A minibinder for a Streptomyces pyrroline-5-carboxylate reductase domain protein

The surface covered by the binder consisted mostly of loops, with short stretches of helix, and mixed aromatic side chains with charged and polar groups. It belonged to a Streptomyces protein containing a pyrroline-5-carboxylate reductase catalytic N-terminal domain. All structures and binding effects described here were predicted by computation, and none was measured.

Target sequence: MKIGIIGAGNIGGNLTRRLTALGHDVSVANSRGPETLSALAEETGATAVAASEAARDADVVVVTVPLKAVPNLPDGFLDGAAEGAVVIDTGNYYPQQRDGRITAIEDGLPESRWTEQQIGHPVIKAFNGTYAQDILDRGAPQGSPGRQALPVAGDDPAAKQAVRDLIDELGFDTVDAGGLDESWRQQPGTPVYGNRGDADAIVKALAEASPERTAEWRA

Starting binder sequence: MLEEVLAKLKELAENKDFQEFHYHYFERLRSEGLTEEEKEILRKEFFAYMQAAMDEDPEGLLAFLQ

A model of the two together, with the target as the first chain:
């Protein structure tokens, strides 16, 4: 597929590495410009581009910038995406360490609903509770005992299935975590977050999640 | 036992093994072996170490969070 990755931190970088190794056509961007990504591009064969160009002709776009940076994404950055393109949101709200106060999220809006509103496009929440190193080295073939499972939340069933298929290709099982209004179940501080368990463990963790943020996860 | 969990958390934090520090905390928080009071102690210690890491090496911790 054609895949645009916006953000080249540990998550975006390791997705770029794995997806190019699997034969996908990857464009990767950050906020500083494509010249700052020459090492990653040389390592992987990915095309380093400006953030405004990363979604051009993409079947899948991965938004993997800090939440505080989402409002600064270029206007119309998704306009060139392929028809029916899927947008993945990997983001987490870290108000105390990184993002500061985002009032809508503090008032109860799920983190991915906020991102959806900022970018003007439906999103699928995925990878947000997965360690970047695990993306690189914990993938296993289908049927492997204890294969790690990742939750996938979003409103469009076809888009969710496309994301689930991509995660399977990366070597992980998936659990359908419901609609985007239920995506708080995989947010920081929930039993799903940072969980390396199999599908049964993730189903249990989703069921045990509380919508209440503890003080450590609020501004 | 809470004492062993806290000792491991401290060791991982001091070694700056942020991925295993983070994973150990969340795995033990999910464990049935701690009471709710013990989980609150563990939570307070985890965020104290997170704050110490932000004070000492903010760039290293922020890289892990991305």
């Amino acid at each position: 597929m054609k895949i645009g990755i916006i953000g080249a931190g540990n998550i975006g970088g390791n997705l770029t590495r794995r997806l190019t190794a699997l034969g996908h056509d990857v464009s990767v961007a950050n906020s500083r410009g494509p010249e700052t990504l020459s090492a990653l591009a040389e390592e992987t064969g990915a095309t380093a581009v400006a953030a405004s160009e990363a979604a051009r002709d993409a079947d899948v776009v991965v938004v993997t910038v800090p939440l505080k940076a989402v409002p600064n994404l270029p206007d119309g950055f998704l306009d060139g995406a392929a028809e029916g393109a899927v947008v993945i949101d990997t983001g987490n709200y870290y108000p105390q360490q990184r993002d500061g106060r985002i009032t809508a999220i503090e008032d109860g809006l799920p983190e991915s609903r906020w991102t959806e509103q900022q970018i003007g496009h439906p999103v699928i929440k995925a990878f947000n509770g997965t360690y970047a190193q695990d993306i690189l080295d914990r993938g296993a073939p289908q049927g492997s005992p204890g294969r790690q499972a990742l939750p996938v939340a979003g409103d469009d069933p076809a888009a969710k299935q496309a994301v689930r298929d991509l995660i399977d290709e990366l070597g992980f099982d998936t659990v359908d975590a419901g609609g985007l209004d239920e995506s708080w179940r995989q947010q920081p501080g929930t039993p799903v977050y940072g969980n390396r368990g199999d599908a049964d463990a993730i189903v249990k963790a989703l069921a045990e999640a509380s919508p209440e943020r503890t003080a450590e996860w609020r501004a | 036992m809470l004492e062993e969990v806290l000792a491991k958390l401290k060791e991982l934090a001091e070694n700056k093994d942020f991925q295993e520090f983070h994973y150990h905390y969340f795995e033990r928080l999910r464990s049935e072996g701690l009471t709710e009071e013990e989980k609150e102690i563990l939570r307070k210690e985890f965020f104290a170490y997170m704050q110490a890491a932000m004070d000492e090496d903010p760039e290293g911790l922020l890289a892990f969070l991305q």

The binder had 66 residues in four helices. Helix 2 lay against target Y131 and the loop from P191 to R196, helix 3 met target Q97, E216 and W217, and helix 4 and the tail reached target residues including N10, I11, Y94 and R98. Each mutant was made from, and compared with, the best design so far, called the current lead.

In the presence of Q19F and M54L, predicted binding to the target appeared greatly enhanced. On helix 2, phenylalanine rested against target Y131 as glutamine had, and on helix 3, leucine took over methionine's contact with target Q97. Elsewhere, binder R43 reached target T214, while binder E20 lost its salt bridge to target R196 and binder L65 left target Q97. An aromatic ring may have suited the tyrosine better than an amide did, although the two mutations could not be credited separately. This mutant became the current lead.

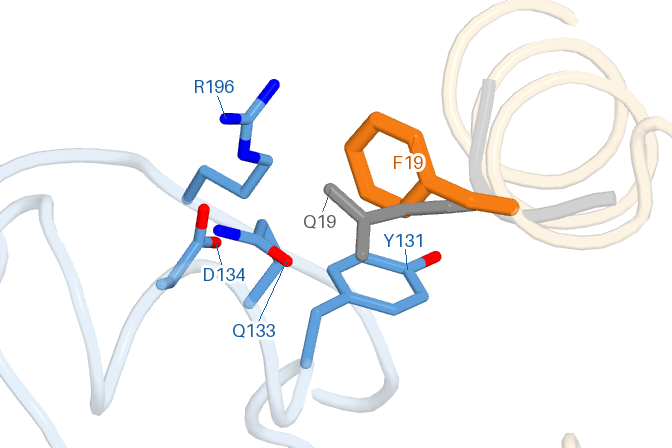
Q19F beside target Y131, Q133, D134 and R196, with the old side chain in gray, the new one in orange and target residues in blue. The close-ups each come from a single predicted structure, whose polar contacts are dashed; the text counts only contacts that most of the models share.

Relative to the current lead, F19Q with L62I made the modelled interaction much weaker. The restored glutamine still touched target Y131 and formed hydrogen bonds to target D134 and the Q133 backbone, and binder E20 regained its salt bridge. On helix 4, isoleucine gave up leucine's packing against target R98 and only grazed Q97. The added polar bonds, which would compete with water, apparently did not repay the lost nonpolar packing.

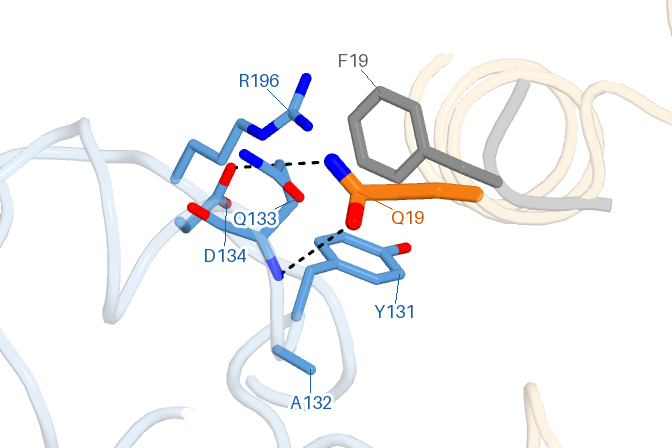
F19Q among target Y131, A132, Q133, D134 and R196.

A note on F19K, E36K and E56N: together they sharply weakened predicted affinity. Lysine still lay against target Y131, but brought a positive charge close to target R196. Binder positions 36 and 56, on helix 3, had no lasting contact with the target before or after, so repulsion and the missing ring at position 19 were the likeliest causes.

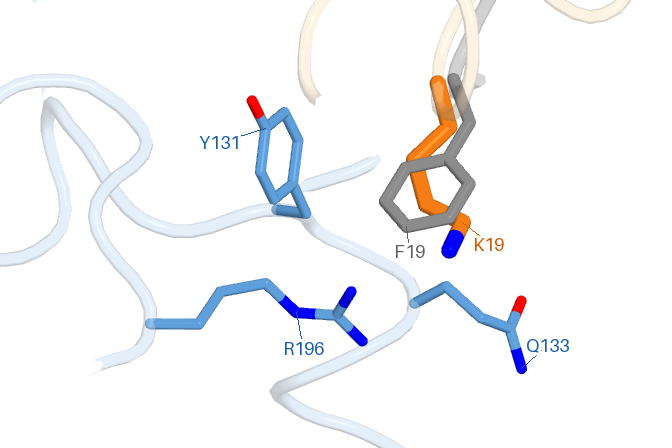
F19K with target Y131, Q133 and R196.

As a result of H22D and R43N, computed affinity decreased steeply. Histidine on helix 2 had hydrogen bonded to target Y94 and Y131 and packed against Y131 and Y193, whereas aspartate kept only Y131. Arginine on helix 3 had touched target T214 and formed a salt bridge with E216, which the short, neutral asparagine hardly reached. Either loss could have mattered, and both mutations were dropped.

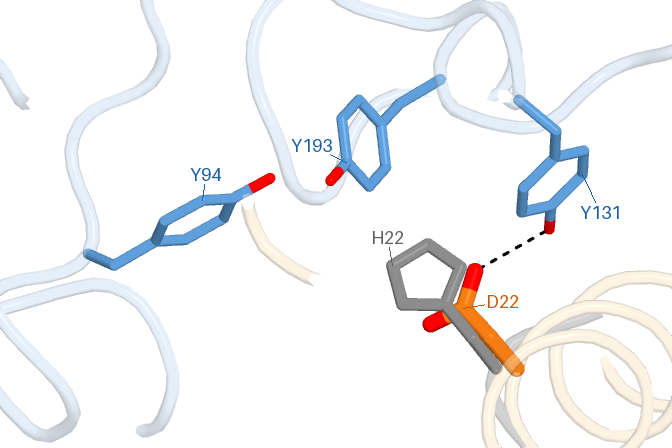
H22D with target Y94, Y131 and Y193.

The short version for R30K with L54V was that binding was likely much worse. In the current lead, R30 on helix 2 lay against target P191 and N195 and hydrogen bonded to the backbone of Y193 and G194, while binder L54 met target Q97. The mutant could not be placed reliably on the target, so its contacts were unknown. Lysine may have failed to reproduce arginine's spread of hydrogen bonds, and valine is shorter and less suited to a helix than leucine.

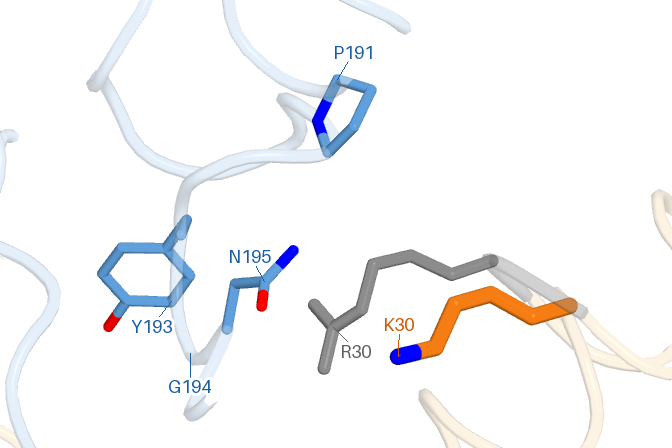
R30K with target P191, Y193, G194 and N195.

The mutant carrying F19M, L29Q and L54M was set against the current lead, and its predicted binding was found to be inferior. The methionines kept the contacts with target Y131 and Q97, and binder position 29 stayed off the interface. Binder M50 lost its contact with target Q97, while the binder gained others, including the E20 salt bridge and a backbone bond to target N10. Flexible methionines may have fitted less snugly than phenylalanine and leucine.

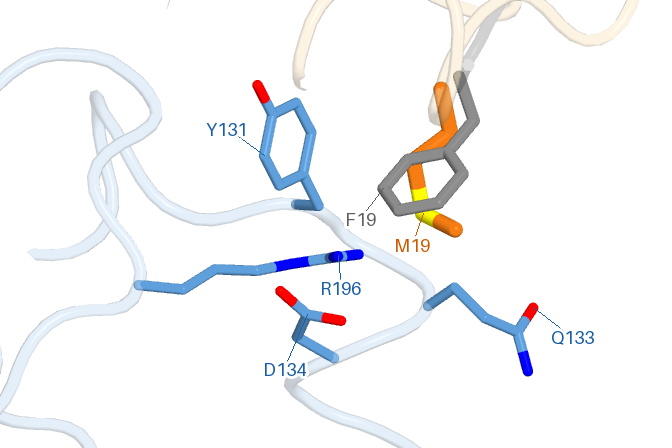
F19M near target Y131, Q133, D134 and R196.

With A63T and F64T present, modelled binding appeared greatly diminished. On helix 4, A63 had made a backbone hydrogen bond to target N10, and F64 had leaned on target Y131. No trustworthy bound arrangement emerged for the mutant. Adjacent threonines, which branch close to the backbone, may have unsettled the helix as well as removing an aromatic contact.

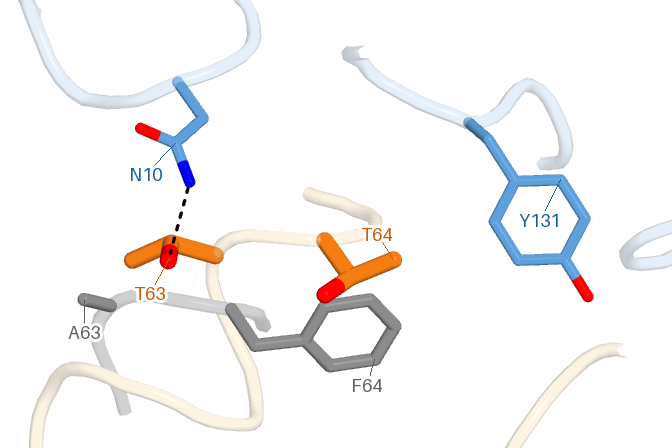
F64T and A63T with target N10 and Y131.

Compared with the current lead, F18Y with Q66E made the predicted interaction stronger. Position 18 on helix 2 held no stable target contact with either ring. The terminal glutamate, like glutamine, made a backbone-to-backbone hydrogen bond with target I11 and touched target P66. Binder F19 gained packing against target R196, suggesting a small adjustment of helix 2, but contacts at the mutated positions did not explain the gain. Both mutations were carried forward.

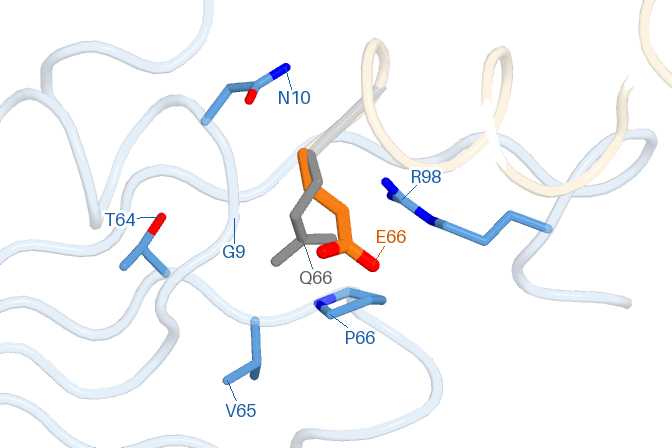
Q66E with target G9, N10, T64, V65, P66 and R98.

As for Y23N with K44Y, the pair left predicted affinity about as it was. Asparagine on helix 2 preserved tyrosine's packing against target Y131 and R196 and added a backbone hydrogen bond to Y131. Position 44 on helix 3 lost only a glancing contact with target E216. Although binder H22 and R30 shed some contacts, a ring at position 23 seemed dispensable here. The current lead was retained.

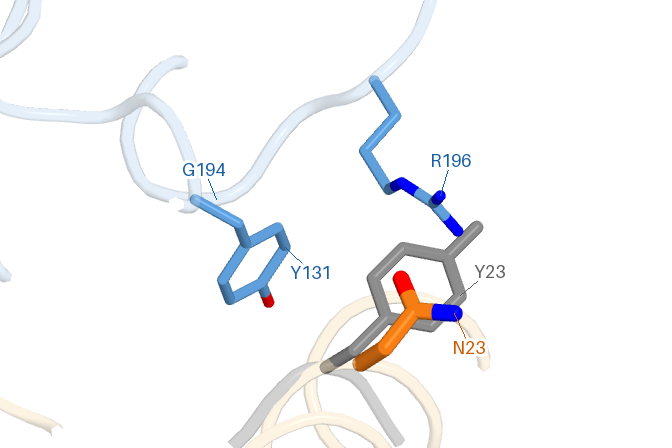
Y23N beside target Y131, G194 and R196.

Following F26S and L62K, computed affinity fell a long way. F26 on helix 2 had packed against target Y193 and W217, whereas serine only brushed Y131 and Y193. Lysine at position 62 lost leucine's contact with target R98, a poor partner for another positive charge, and binder R43 lost its salt bridge. Removing hydrophobic packing at separate sites plausibly accounted for the fall.

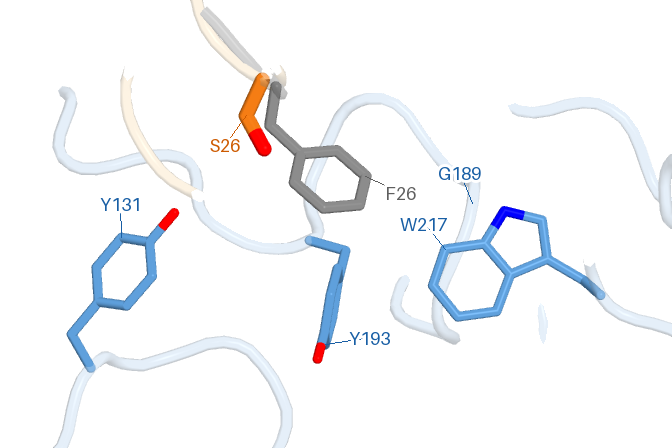
F26S with target Y131, G189, Y193 and W217.

In short, L6M, R28M and E40K were predicted to give better binding. These positions, on helices 1, 2 and 3 respectively, made no persistent contact with the target in either form, so the contacts offered no explanation. Altered packing within the binder or a less negative overall charge were possibilities only. All three mutations entered the current lead.

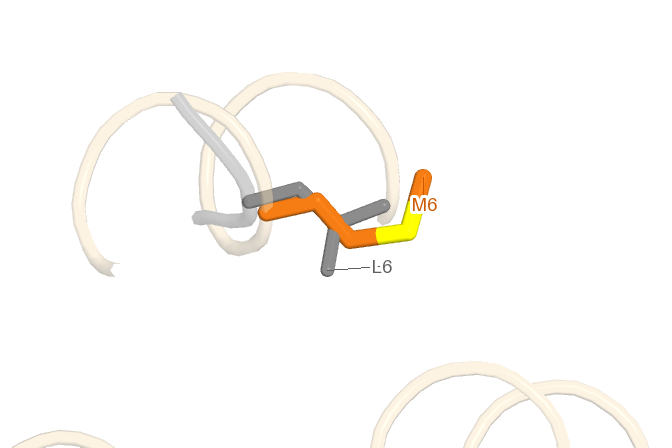
L6M, with no target residue near enough to be drawn.

When the G33E and Y49L mutant was set against the current lead, its computed binding was about the same. Position 33, in a loop, and position 49, on helix 3, did not engage the target before or after. Binder M50 picked up a contact with target Y94 without evident benefit, and neither mutation was kept.

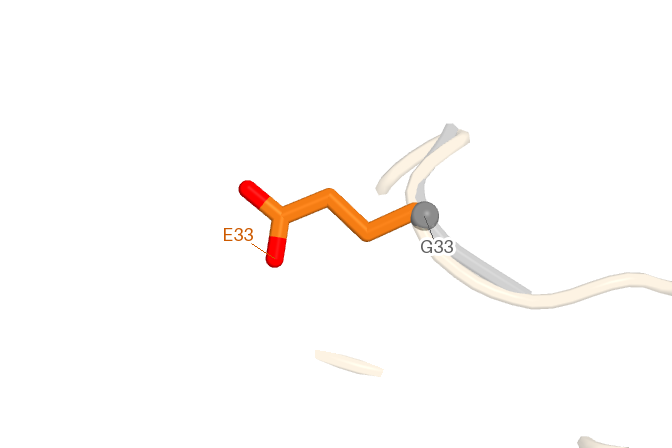
G33E, with no target residue within drawing range.

In the presence of F19Y, Y23W and F26S, predicted binding appeared diminished. Tyrosine kept the contacts of F19, extended to target Q133 and D134, and hydrogen bonded to D134 and R196. Tryptophan still lay against target Y131 and R196, adding a backbone bond to Y131. Serine again gave up the packing against target Y193 and W217. The richer contacts at positions 19 and 23 seemed insufficient to replace that ring, although their own effects were not isolated.

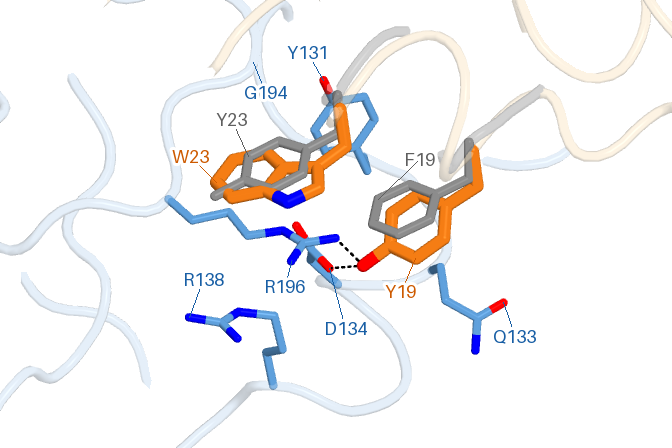
F19Y and Y23W with target Y131, Q133, D134, R138, G194 and R196.

Relative to the current lead, R30N, A63I and E66S made the modelled interaction far weaker. The replaced residues had bonded to the backbone of target Y193 and G194, to target N10 and to target I11, respectively. The mutant's placement was too uncertain for new contacts to be read. Asparagine was probably too short to stand in for arginine, consistent with the earlier mutant containing R30K, but the changes near the tail could also have contributed.

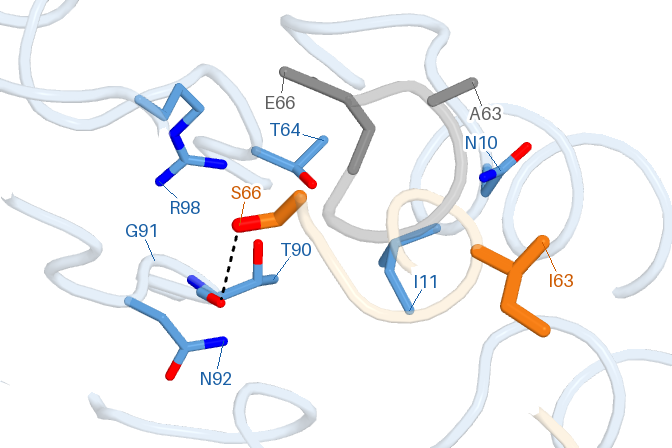
E66S and A63I with target N10, I11, T64, T90, G91, N92 and R98.

A note on Y23S, R43I and L65V: the combination greatly weakened expected affinity. Serine stayed against target Y131 but lost R196, and isoleucine touched target E216 without being able to form a salt bridge. Valine on helix 4 preserved leucine's packing against target Y94 and its backbone bond to R98. Binder F26 also lost target W217, and binder R30 and E66 lost bonds to the target backbone, suggesting that the shorter side chains had loosened the wider interface.

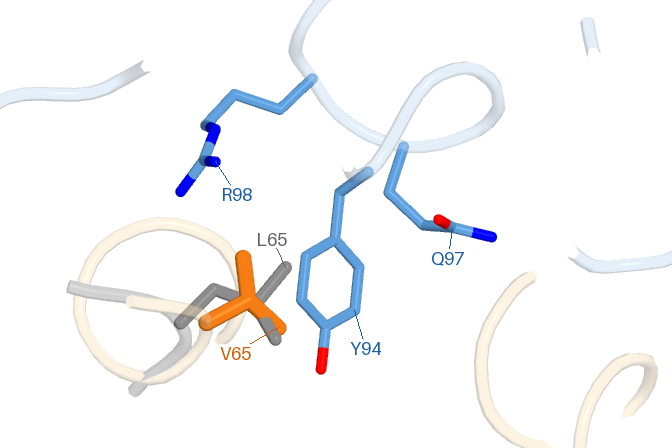
L65V beside target Y94, Q97 and R98.

After L12Y and G33E, predicted affinity held roughly steady. Neither position 12 on helix 1 nor loop position 33 made a sustained target contact, with the old residue or the new. This fitted the earlier tolerance of G33E, and the current lead stayed unchanged.

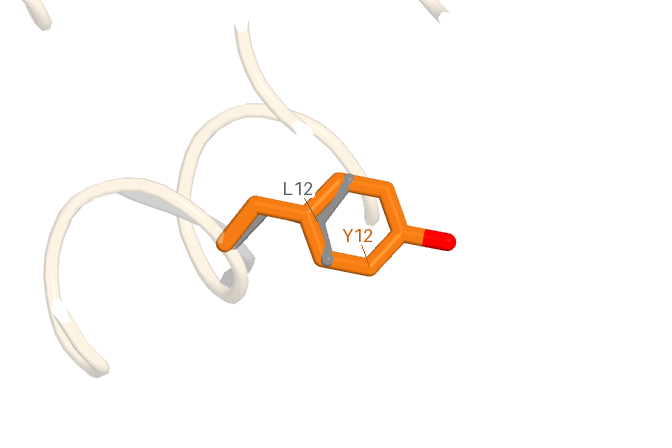
L12Y, with no target residue close enough to appear.

The best design overall was therefore the lead formed when L6M, R28M and E40K joined Q19F, M54L, F18Y and Q66E. It was predicted to bind far better than the starting design, and its interface was modelled with confidence.

Final binder sequence: MLEEVMAKLKELAENKDYFEFHYHYFEMLRSEGLTEEEKKILRKEFFAYMQAALDEDPEGLLAFLE

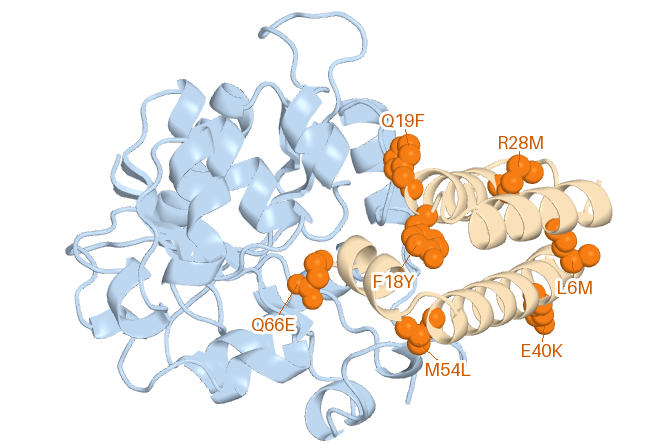
The final complex, with the target in pale blue, the binder in pale orange and side chains that differ from the start as orange spheres.

Because every mutant combined mutations, the preferences at single positions remained inferences. The predictions favored a ring-rich helix 2, with phenylalanine at 19 against target Y131 and R196, histidine at 22 among target Y94, Y131 and Y193, and phenylalanine at 26 against target Y193 and W217. Position 23 accepted tyrosine or asparagine, both of which reached target R196. Arginine was favored at 30, to bond with the backbone of the target loop, and at 43, to pair with target E216. Leucines at 54 and 62 suited target Q97 and R98, phenylalanine at 64 added to the cover over target Y131, and binder residues 63, 65 and 66 supplied backbone hydrogen bonds.

The predictions disfavored designs with a positive charge near target R196, small polar residues in place of the rings at 22, 26 or 64, or shorter substitutes for either interface arginine. Extra hydrogen bonds did not rescue predicted binding in mutants that had given up hydrophobic packing.